# Shaping a minibinder for a SnoaL-like protein

The target is a SnoaL-like domain-containing protein from Actinomycetes.

Target sequence: MALRSVDNVIWIADTLHMTTSHESSAVQLQQLVDRTEIEAVQLRYATGVDSRDWELFRACFADEVECDYSSVFGTPPARLGADEFVAMIAPVMSALTATQHMMTNIAITFDDADHATVVAYVRAIHHNAAADGGTEQTVYGYYTNTFVRTDDGWRISKVKLTSKIQTGNPGVFGALPAA

Starting binder: EIDYEELAKRLMKRAKKKLKKYRSSGSSSKSSKISRGEYFNLMMMVVQEIQKERDDGDDDKKKQ

This is the structural model for those sequences.
């Protein structure tokens, strides 16, 4: 038996171990990168709407988004083009003096390599200086959102808001012009 | 580049037509205001109509 045979076996085993370790580390690094991006998108949802930056808000979504606000508005879930979804939200929020969506308790579960489920608690404060009966209304609840990996990064493909507690004056939203 | 204000105006125009039809009994047709619930319900209906029109067109192309 030649020493080269024993040395070759040891070298091959060390190489396989190093290769396997690098692949595991690369997967772990990718998951950390993915979690960071997904959390950033969920937070930009809040920043976009609160700053009235509708381009930033739109960039959070895939081109089509399933929207489930039934807990708040009683409407059935619907699949919408993201541009139309943003255009639907923007007038309501812009009519308020201020809004502040605070996101906490963010939990990310990977359903597969390209899909994730995000639960994020929200405290959504709505302020209207002109409202009769109180200028503030607050929603306490949570989002259960689906994220999908797209060519441009992670994006929200489903938004579901579950309202648990509402306080203050619902009149802060006022009546929107009919005509 | 999307002009969200212009898109919102187009959606609101269609929504107002549905509101008038919904209020065809006349008793609330003089109101210049809609509730947030009415707004979201009507806007969701309008947006779903637009999406359905696009989906039907895409399905026809895919079947060819």
């Amino acid at each position: 038996m030649a020493l080269r045979s024993v040395d070759n076996v040891i070298w091959i085993a060390d190489t396989l171990h190093m290769t396997t370790s690098h692949e595991s580390s690369a997967v772990q690094l990718q998951q950390l990168v993915d979690r960071t991006e997904i959390e950033a998108v969920q937070l930009r949802y809040a920043t976009g709407v609160d700053s009235r930056d509708w381009e930033l808000f739109r960039a959070c979504f895939a081109d089509e988004v399933e929207c489930d606000y039934s807990s708040v508005f009683g409407t059935p879930p619907a699949r919408l083009g993201a541009d139309e979804f943003v255009a639907m939200i923007a007038p309501v929020m812009s009519a308020l003096t201020a809004t502040q969506h605070m996101m906490t308790n963010i939990a990310i579960t990977f359903d597969d390599a390209d899909h994730a489920t995000v639960v994020a608690y929200v405290r959504a404060i709505h302020h209207n200086a002109a409202a009769d009966g109180g200028t503030e209304q607050t929603v306490y609840g949570y989002y259960t959102n689906t994220f999908v990996r797209t060519d441009d990064g992670w994006r929200i493909s489903k938004v579901k808001l579950t309202s648990k507690i509402q306080t203050g004056n619902p009149g802060v939203f006022g009546a929107l012009p009919a005509a | 580049e999307i002009d969200y204000e212009e898109l919102a105006k187009r959606l609101m125009k269609r929504a107002k037509k549905k509101l008038k039809k919904y209020r065809s009994s006349g008793s609330s047709s003089k109101s210049s205001k809609i509730s947030r619930g009415e707004y979201f319900n009507l806007m969701m209906m309008v947006v779903q109509e637009i999406q359905k029109e696009r989906d039907d067109g895409d399905d026809d192309k895919k079947k060819q």

All structures and binding outcomes here come from computation rather than measurement.

## The two helices and their connecting loop

Problem. The first mutant combines L19->F, S31->L, K33->M and Y39->I. The binder's Y39, in helix 2, hydrogen-bonds to the target's M88 backbone and rests against V92 and L176. Binder K33 meets target A175, L19 grazes A178, and S31 has no regular partner. How does it fare?

Solution. It comes out behind in the prediction, so the starting design remains the current lead. F19 and M33 gain contact with the target's tail, but I39 keeps only L176. Losing the tyrosine's reach and hydrogen bond may outweigh those gains.

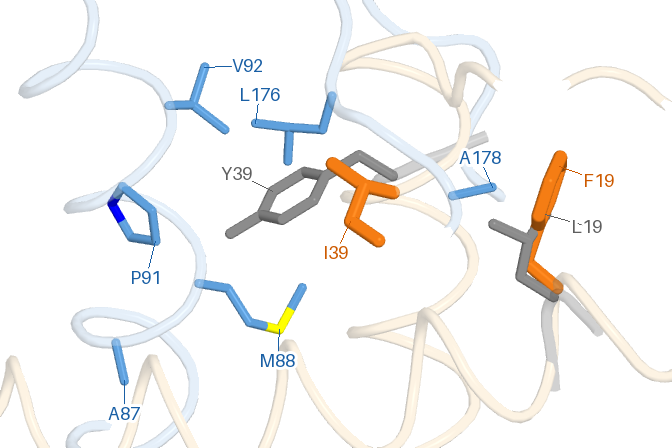
Y39->I and L19->F near target M88, V92, L176 and A178, with old side chains gray, new ones orange and target residues blue. These views use one predicted model apiece and draw its polar contacts as dashes; some don't hold up in repeat predictions, and the text doesn't count them.

Problem. Binder E1 lies near the like-charged target E55, while A8, in helix 1, sits against target A87 and P91. What do E1->L and A8->L do?

Solution. The modelled interface deteriorates. The repulsion disappears, but L8 retains only P91, and binder L11 loses target E84. Leucine may be too bulky where this helix approaches the target.

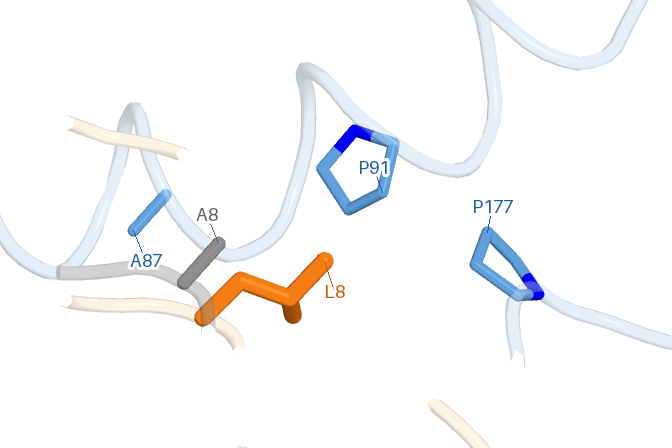
A8->L beside target A87 and P91.

Problem. The binder's F40 nestles among target F73, M88, I89 and V92, and its Q48 touches A78. What follows from F40->E and Q48->K?

Solution. The mutant falls far behind in the prediction, with no reliable placement on the target. Burying a carboxylate among hydrophobic side chains is the likely cost, although K48 may contribute.

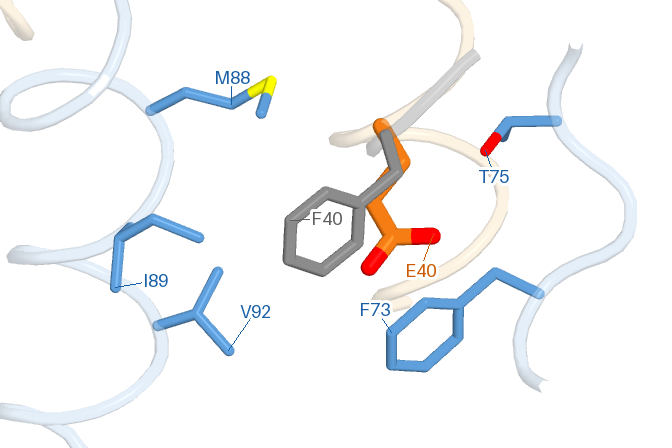
F40->E among target F73, M88, I89 and V92.

Problem. Consider L7->E, R36->K, N41->D and Q48->K. Binder L7 contacts target D83, E84 and A87; R36 lies against F73 and F173; N41 meets T75, and Q48 meets A78. How does the interface respond?

Solution. It deteriorates sharply in the model, leaving the binding position uncertain. E7 would put a negative charge beside two acidic target residues, a plausible penalty that cannot be separated from the other changes.

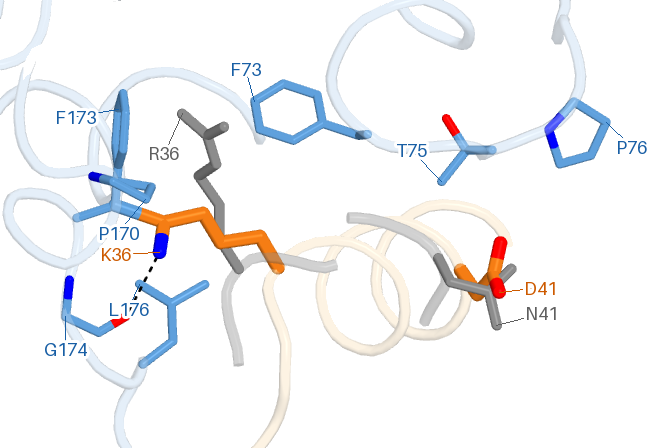
R36->K and N41->D near target F73, T75 and F173.

Problem. Binder L19 brushes target A178, and M44, within helix 2, leans on target M88. What happens with L19->I and M44->P?

Solution. The prediction puts this mutant behind. P44 still meets M88, but I19 has no stable partner, the binder shifts, and its Y39 loses the hydrogen bond to M88. Proline lacks a backbone amide hydrogen and probably distorts the helix.

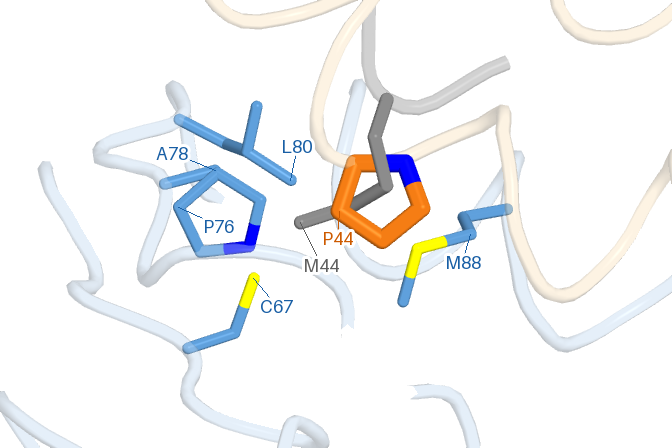
M44->P near target C67, L80 and M88.

Problem. Binder F40 occupies the hydrophobic patch around target M88, while M12 grazes P177, K33 meets A175 and N41 meets T75. Where do M12->I, K33->I, F40->D and N41->S leave the design?

Solution. It lands far behind in the prediction, and no dependable complex emerges. As with glutamate, a charge at position 40 probably suits the nonpolar patch poorly.

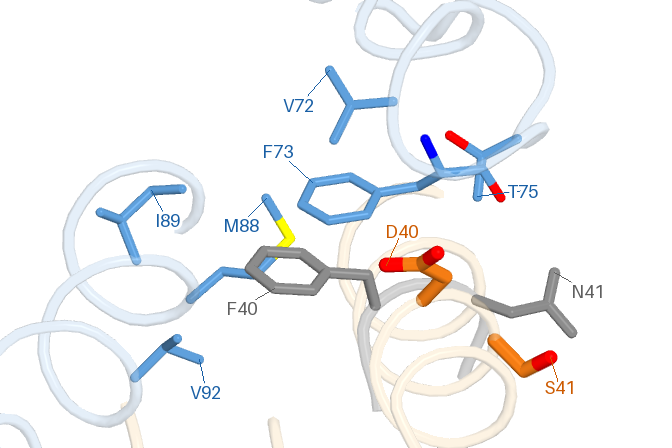
F40->D and N41->S, laid onto the earlier design's pose, near target F73, T75 and M88.

Problem. The binder's Y4 lies against target W54, R58, D83 and V86 and hydrogen-bonds to D83. Its D55 has no consistent contact. What is the effect of Y4->D with D55->Y?

Solution. The modelled interface deteriorates greatly, and the binder cannot be placed with confidence. Aspartate removes a broad aromatic surface and brings a like charge toward D83, making position 4 the likelier cause.

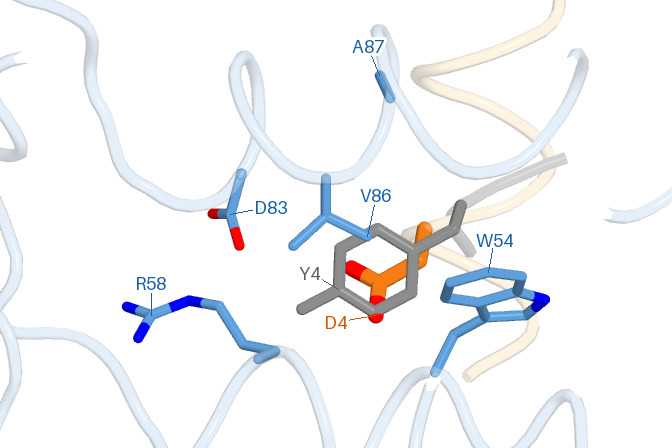
Y4->D beside target W54, R58, D83 and V86.

Problem. This mutant carries K16->W, F40->Y, Q48->Y and R54->H. Binder K16 touches target A178 and A179, F40 sits in the hydrophobic patch, Q48 meets A78, and R54 has no settled partner. How do these rings fare?

Solution. They come out far behind in the prediction, without a trustworthy pose. The patch may have no room or partner for a tyrosine hydroxyl, though added bulk at 16 or 48 could also be responsible.

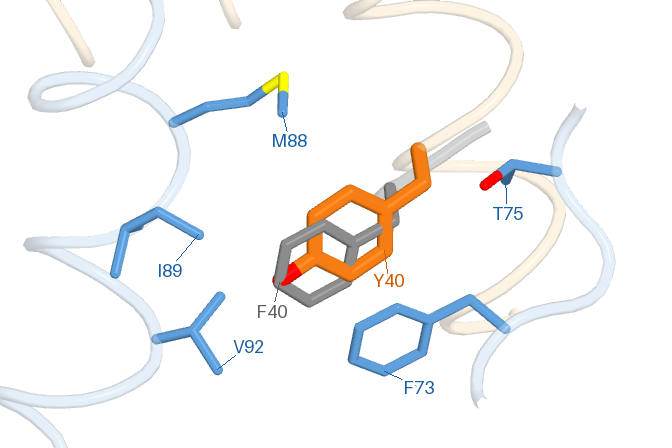
F40->Y among target F73, M88, I89 and V92.

Problem. Binder L11 rests on target E84, and the backbone of loop residue S32 hydrogen-bonds to that of target A178. What comes of L11->K and S32->R?

Solution. The predicted interface deteriorates severely, and its geometry is unresolved. Although lysine could pair with E84, leucine's nonpolar bulk may matter more for seating helix 1. The arginine's share is unknown.

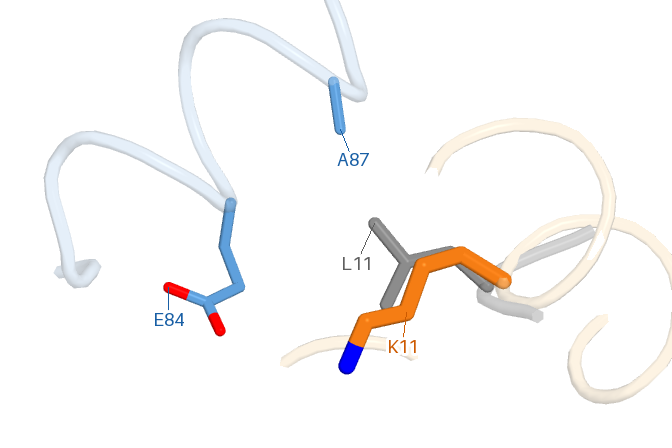
L11->K beside target E84 and A87.

Problem. Binder A8 touches target A87 and P91, while I34, in the loop, holds target L176 through packing and a backbone hydrogen bond. What about A8->P with I34->V?

Solution. This pair comes out behind in the prediction. Both new residues keep the old contacts, which therefore explain little. Binder Y4 loses its packing against D83, perhaps because proline disturbs helix 1.

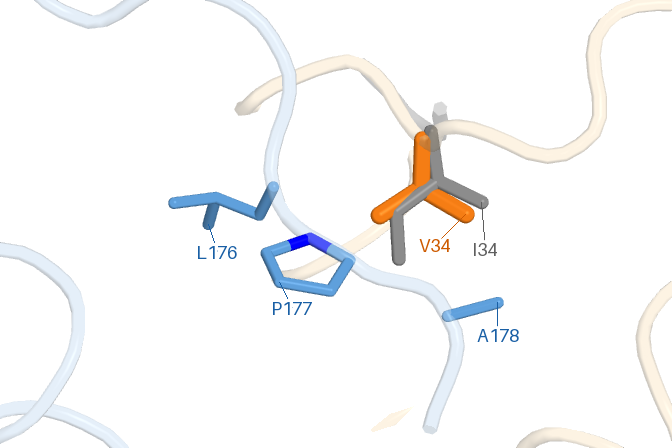
I34->V alongside target L176, P177 and A178.

Problem. The binder's L11 and M43 contact target E84 and M88, respectively. How does a mutant with L11->T and M43->K compare?

Solution. It trails the current lead by a wide margin in the prediction, with no credible docking arrangement. A charge beside M88 and a smaller, polar residue at 11 probably undermine nonpolar packing by both helices.

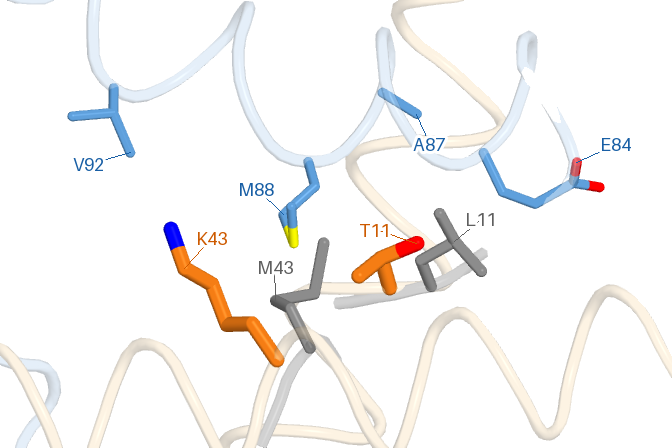
M43->K and L11->T near target E84, A87 and M88.

Problem. Binder E1 sits near target E55, and I34 lies along target L176. What results from E1->K and I34->K?

Solution. The modelled interface deteriorates, and the pose is too uncertain to show new contacts. Lysine should suit the neighborhood of E55, so the loss of a branched hydrophobic partner for L176 seems the likelier cause.

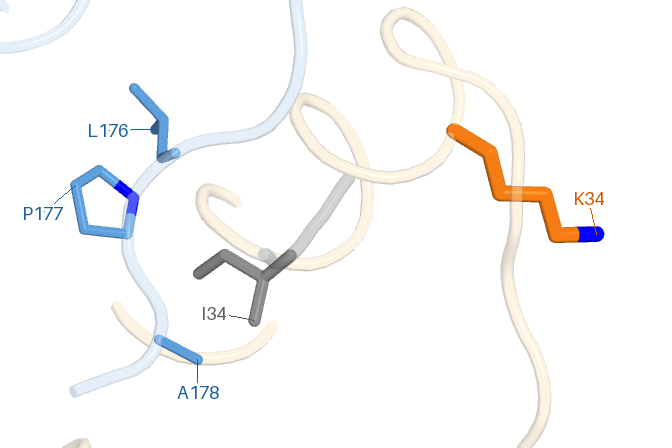
I34->K, laid onto the earlier design's pose, beside target L176, P177 and A178.

## Around the target's F73, M88 and F173

Problem. Take S32->P, R36->L, F40->L and Q51->G. Binder S32 bonds to the target's A178 backbone, R36 meets F73 and F173, F40 fills the hydrophobic patch, and Q51 skims R79, L80 and G81. What is the net effect?

Solution. The prediction is about level, and the current lead stays. L40 keeps only F73 and M88, and P32 loses the backbone bond, but L36 adds V92 and binder M44 gains T75. Gains may offset losses, with leucine preserving the nonpolar character of position 40.

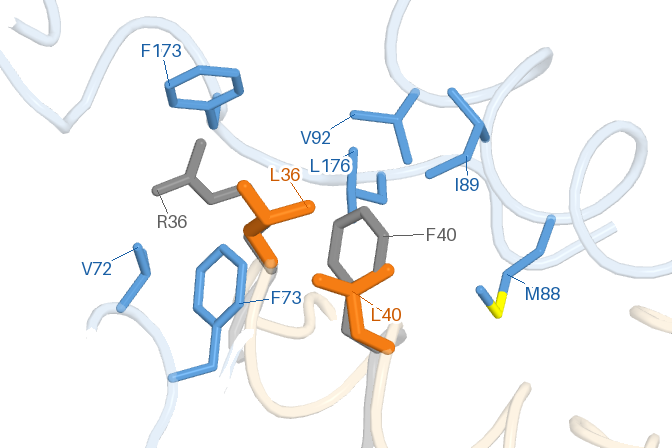
R36->L and F40->L near target F73, M88, V92 and F173.

Problem. Binder A8 adjoins target A87 and P91, and R36 lies against the target's F73 and F173 rings. How do A8->S and R36->M perform?

Solution. The modelled interface improves, and this mutant becomes the current lead. S8 keeps P91 and hydrogen-bonds to the A87 backbone, while M36 settles against V92 and F173. Serine seems small enough for its site, and methionine plausibly suits nonpolar neighbors better than arginine does. Neither change is tested alone.

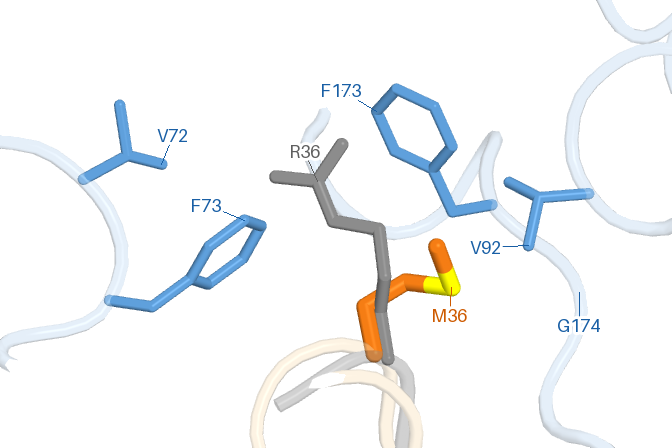
R36->M near target F73, V92 and F173.

Problem. In the current lead, N41 grazes target F73 and T75, M43 meets M88, V47 contacts L80 and E84, and S27 has no lasting contact. What do S27->G, N41->L, M43->I and V47->A bring?

Solution. The mutant comes out ahead in the prediction, and all four changes carry forward. L41 reaches target P76, I43 and A47 retain the old partners, and G27 remains free. Binder L7, M36 and M44 gain contact with E84, L176 and C67, respectively. Helix 2 may now sit more snugly, though no single change can claim the credit.

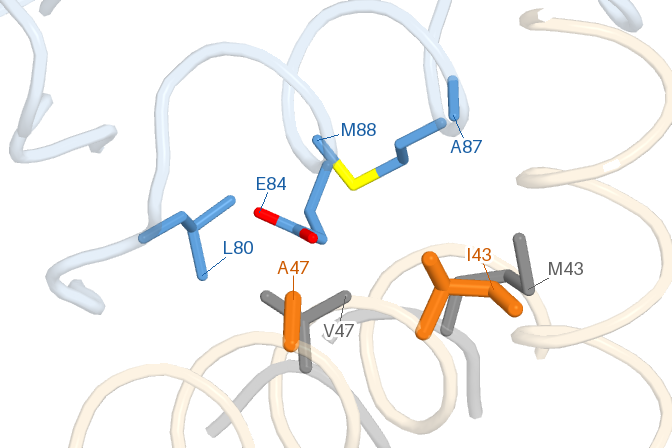
V47->A and M43->I beside target L80, E84 and M88.

## The target's tail and the surface around L80

Problem. Binder K16 rests against target A178 and A179, and K33 against A175. What follows from K16->R and K33->T?

Solution. The predicted interface improves, so both changes join the current lead. R16 keeps its neighbors and adds hydrogen bonds to the backbone of target P177 and A178, while T33 still meets A175. Arginine's guanidinium group can bridge neighboring carbonyls, a likely benefit here, although T33 may also help.

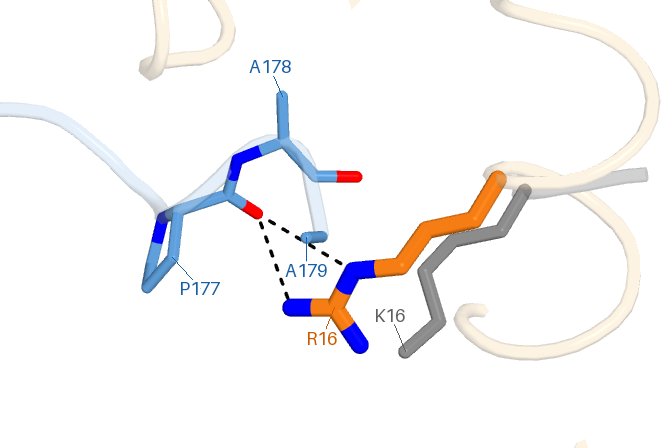
K16->R beside target P177, A178 and A179.

Problem. Binder R23 skims target A178, M44 contacts C67 and M88, A47 meets L80 and E84, and I50 rests on E84. How does the combination of R23->E, M44->L, A47->S and I50->A fare?

Solution. It comes out far behind in the prediction and is not kept. L44 touches A78, L80 and M88, but S47 retains only E84, and E23 and A50 have no stable partners. Binder F40 loses I89 and V92, and R16 loses its bond to P177. Repacking along helix 2 may loosen these more distant contacts.

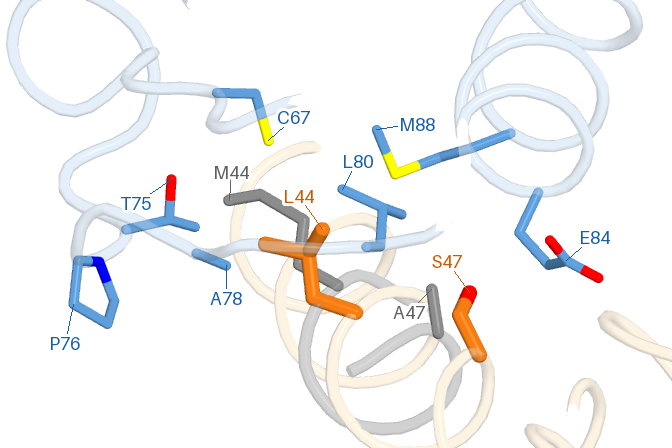
M44->L and A47->S near target C67, L80, E84 and M88.

## The whole interface

The best design carries A8->S, K16->R, S27->G, K33->T, R36->M, N41->L, M43->I and V47->A. It comes out far ahead of the start in the prediction, with a confidently modelled interface.

Final binder: EIDYEELSKRLMKRARKKLKKYRSSGGSSKSSTISMGEYFLLIMMVAQEIQKERDDGDDDKKKQ

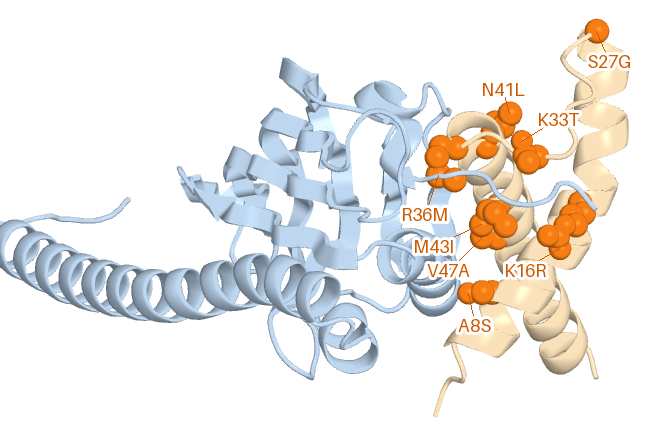
The final complex, with the target pale blue, the binder pale orange and side chains that differ from the start as orange spheres.

The predictions favor a nonpolar face on helix 2, with binder M36, F40, I43 and M44 covering the target surface around F73, M88, I89, V92 and F173. Beside them, Y39 bonds to the M88 backbone, and a small alanine suffices at 47. Farther along, I50 rests on target E84, R54 forms a salt bridge with it, and Q48 and Q51 hydrogen-bond to the R79 backbone and to E64.

On helix 1, they favor an aromatic hydrogen-bond donor at 4 for target D83, leucines at 7 and 11, and a small residue at 8 that can bond to the A87 backbone. The target's tail is held in the model by arginine at 16, backbone bonds from 32 and 34, and a hydrophobic side chain at 34.

Because every mutant combines changes, the cautions are inferences. The predictions favor keeping charge away from binder positions 4, 7, 11, 34, 40 and 43, avoiding a hydroxyl at 40 or bulk at 8, and leaving proline out of both helices.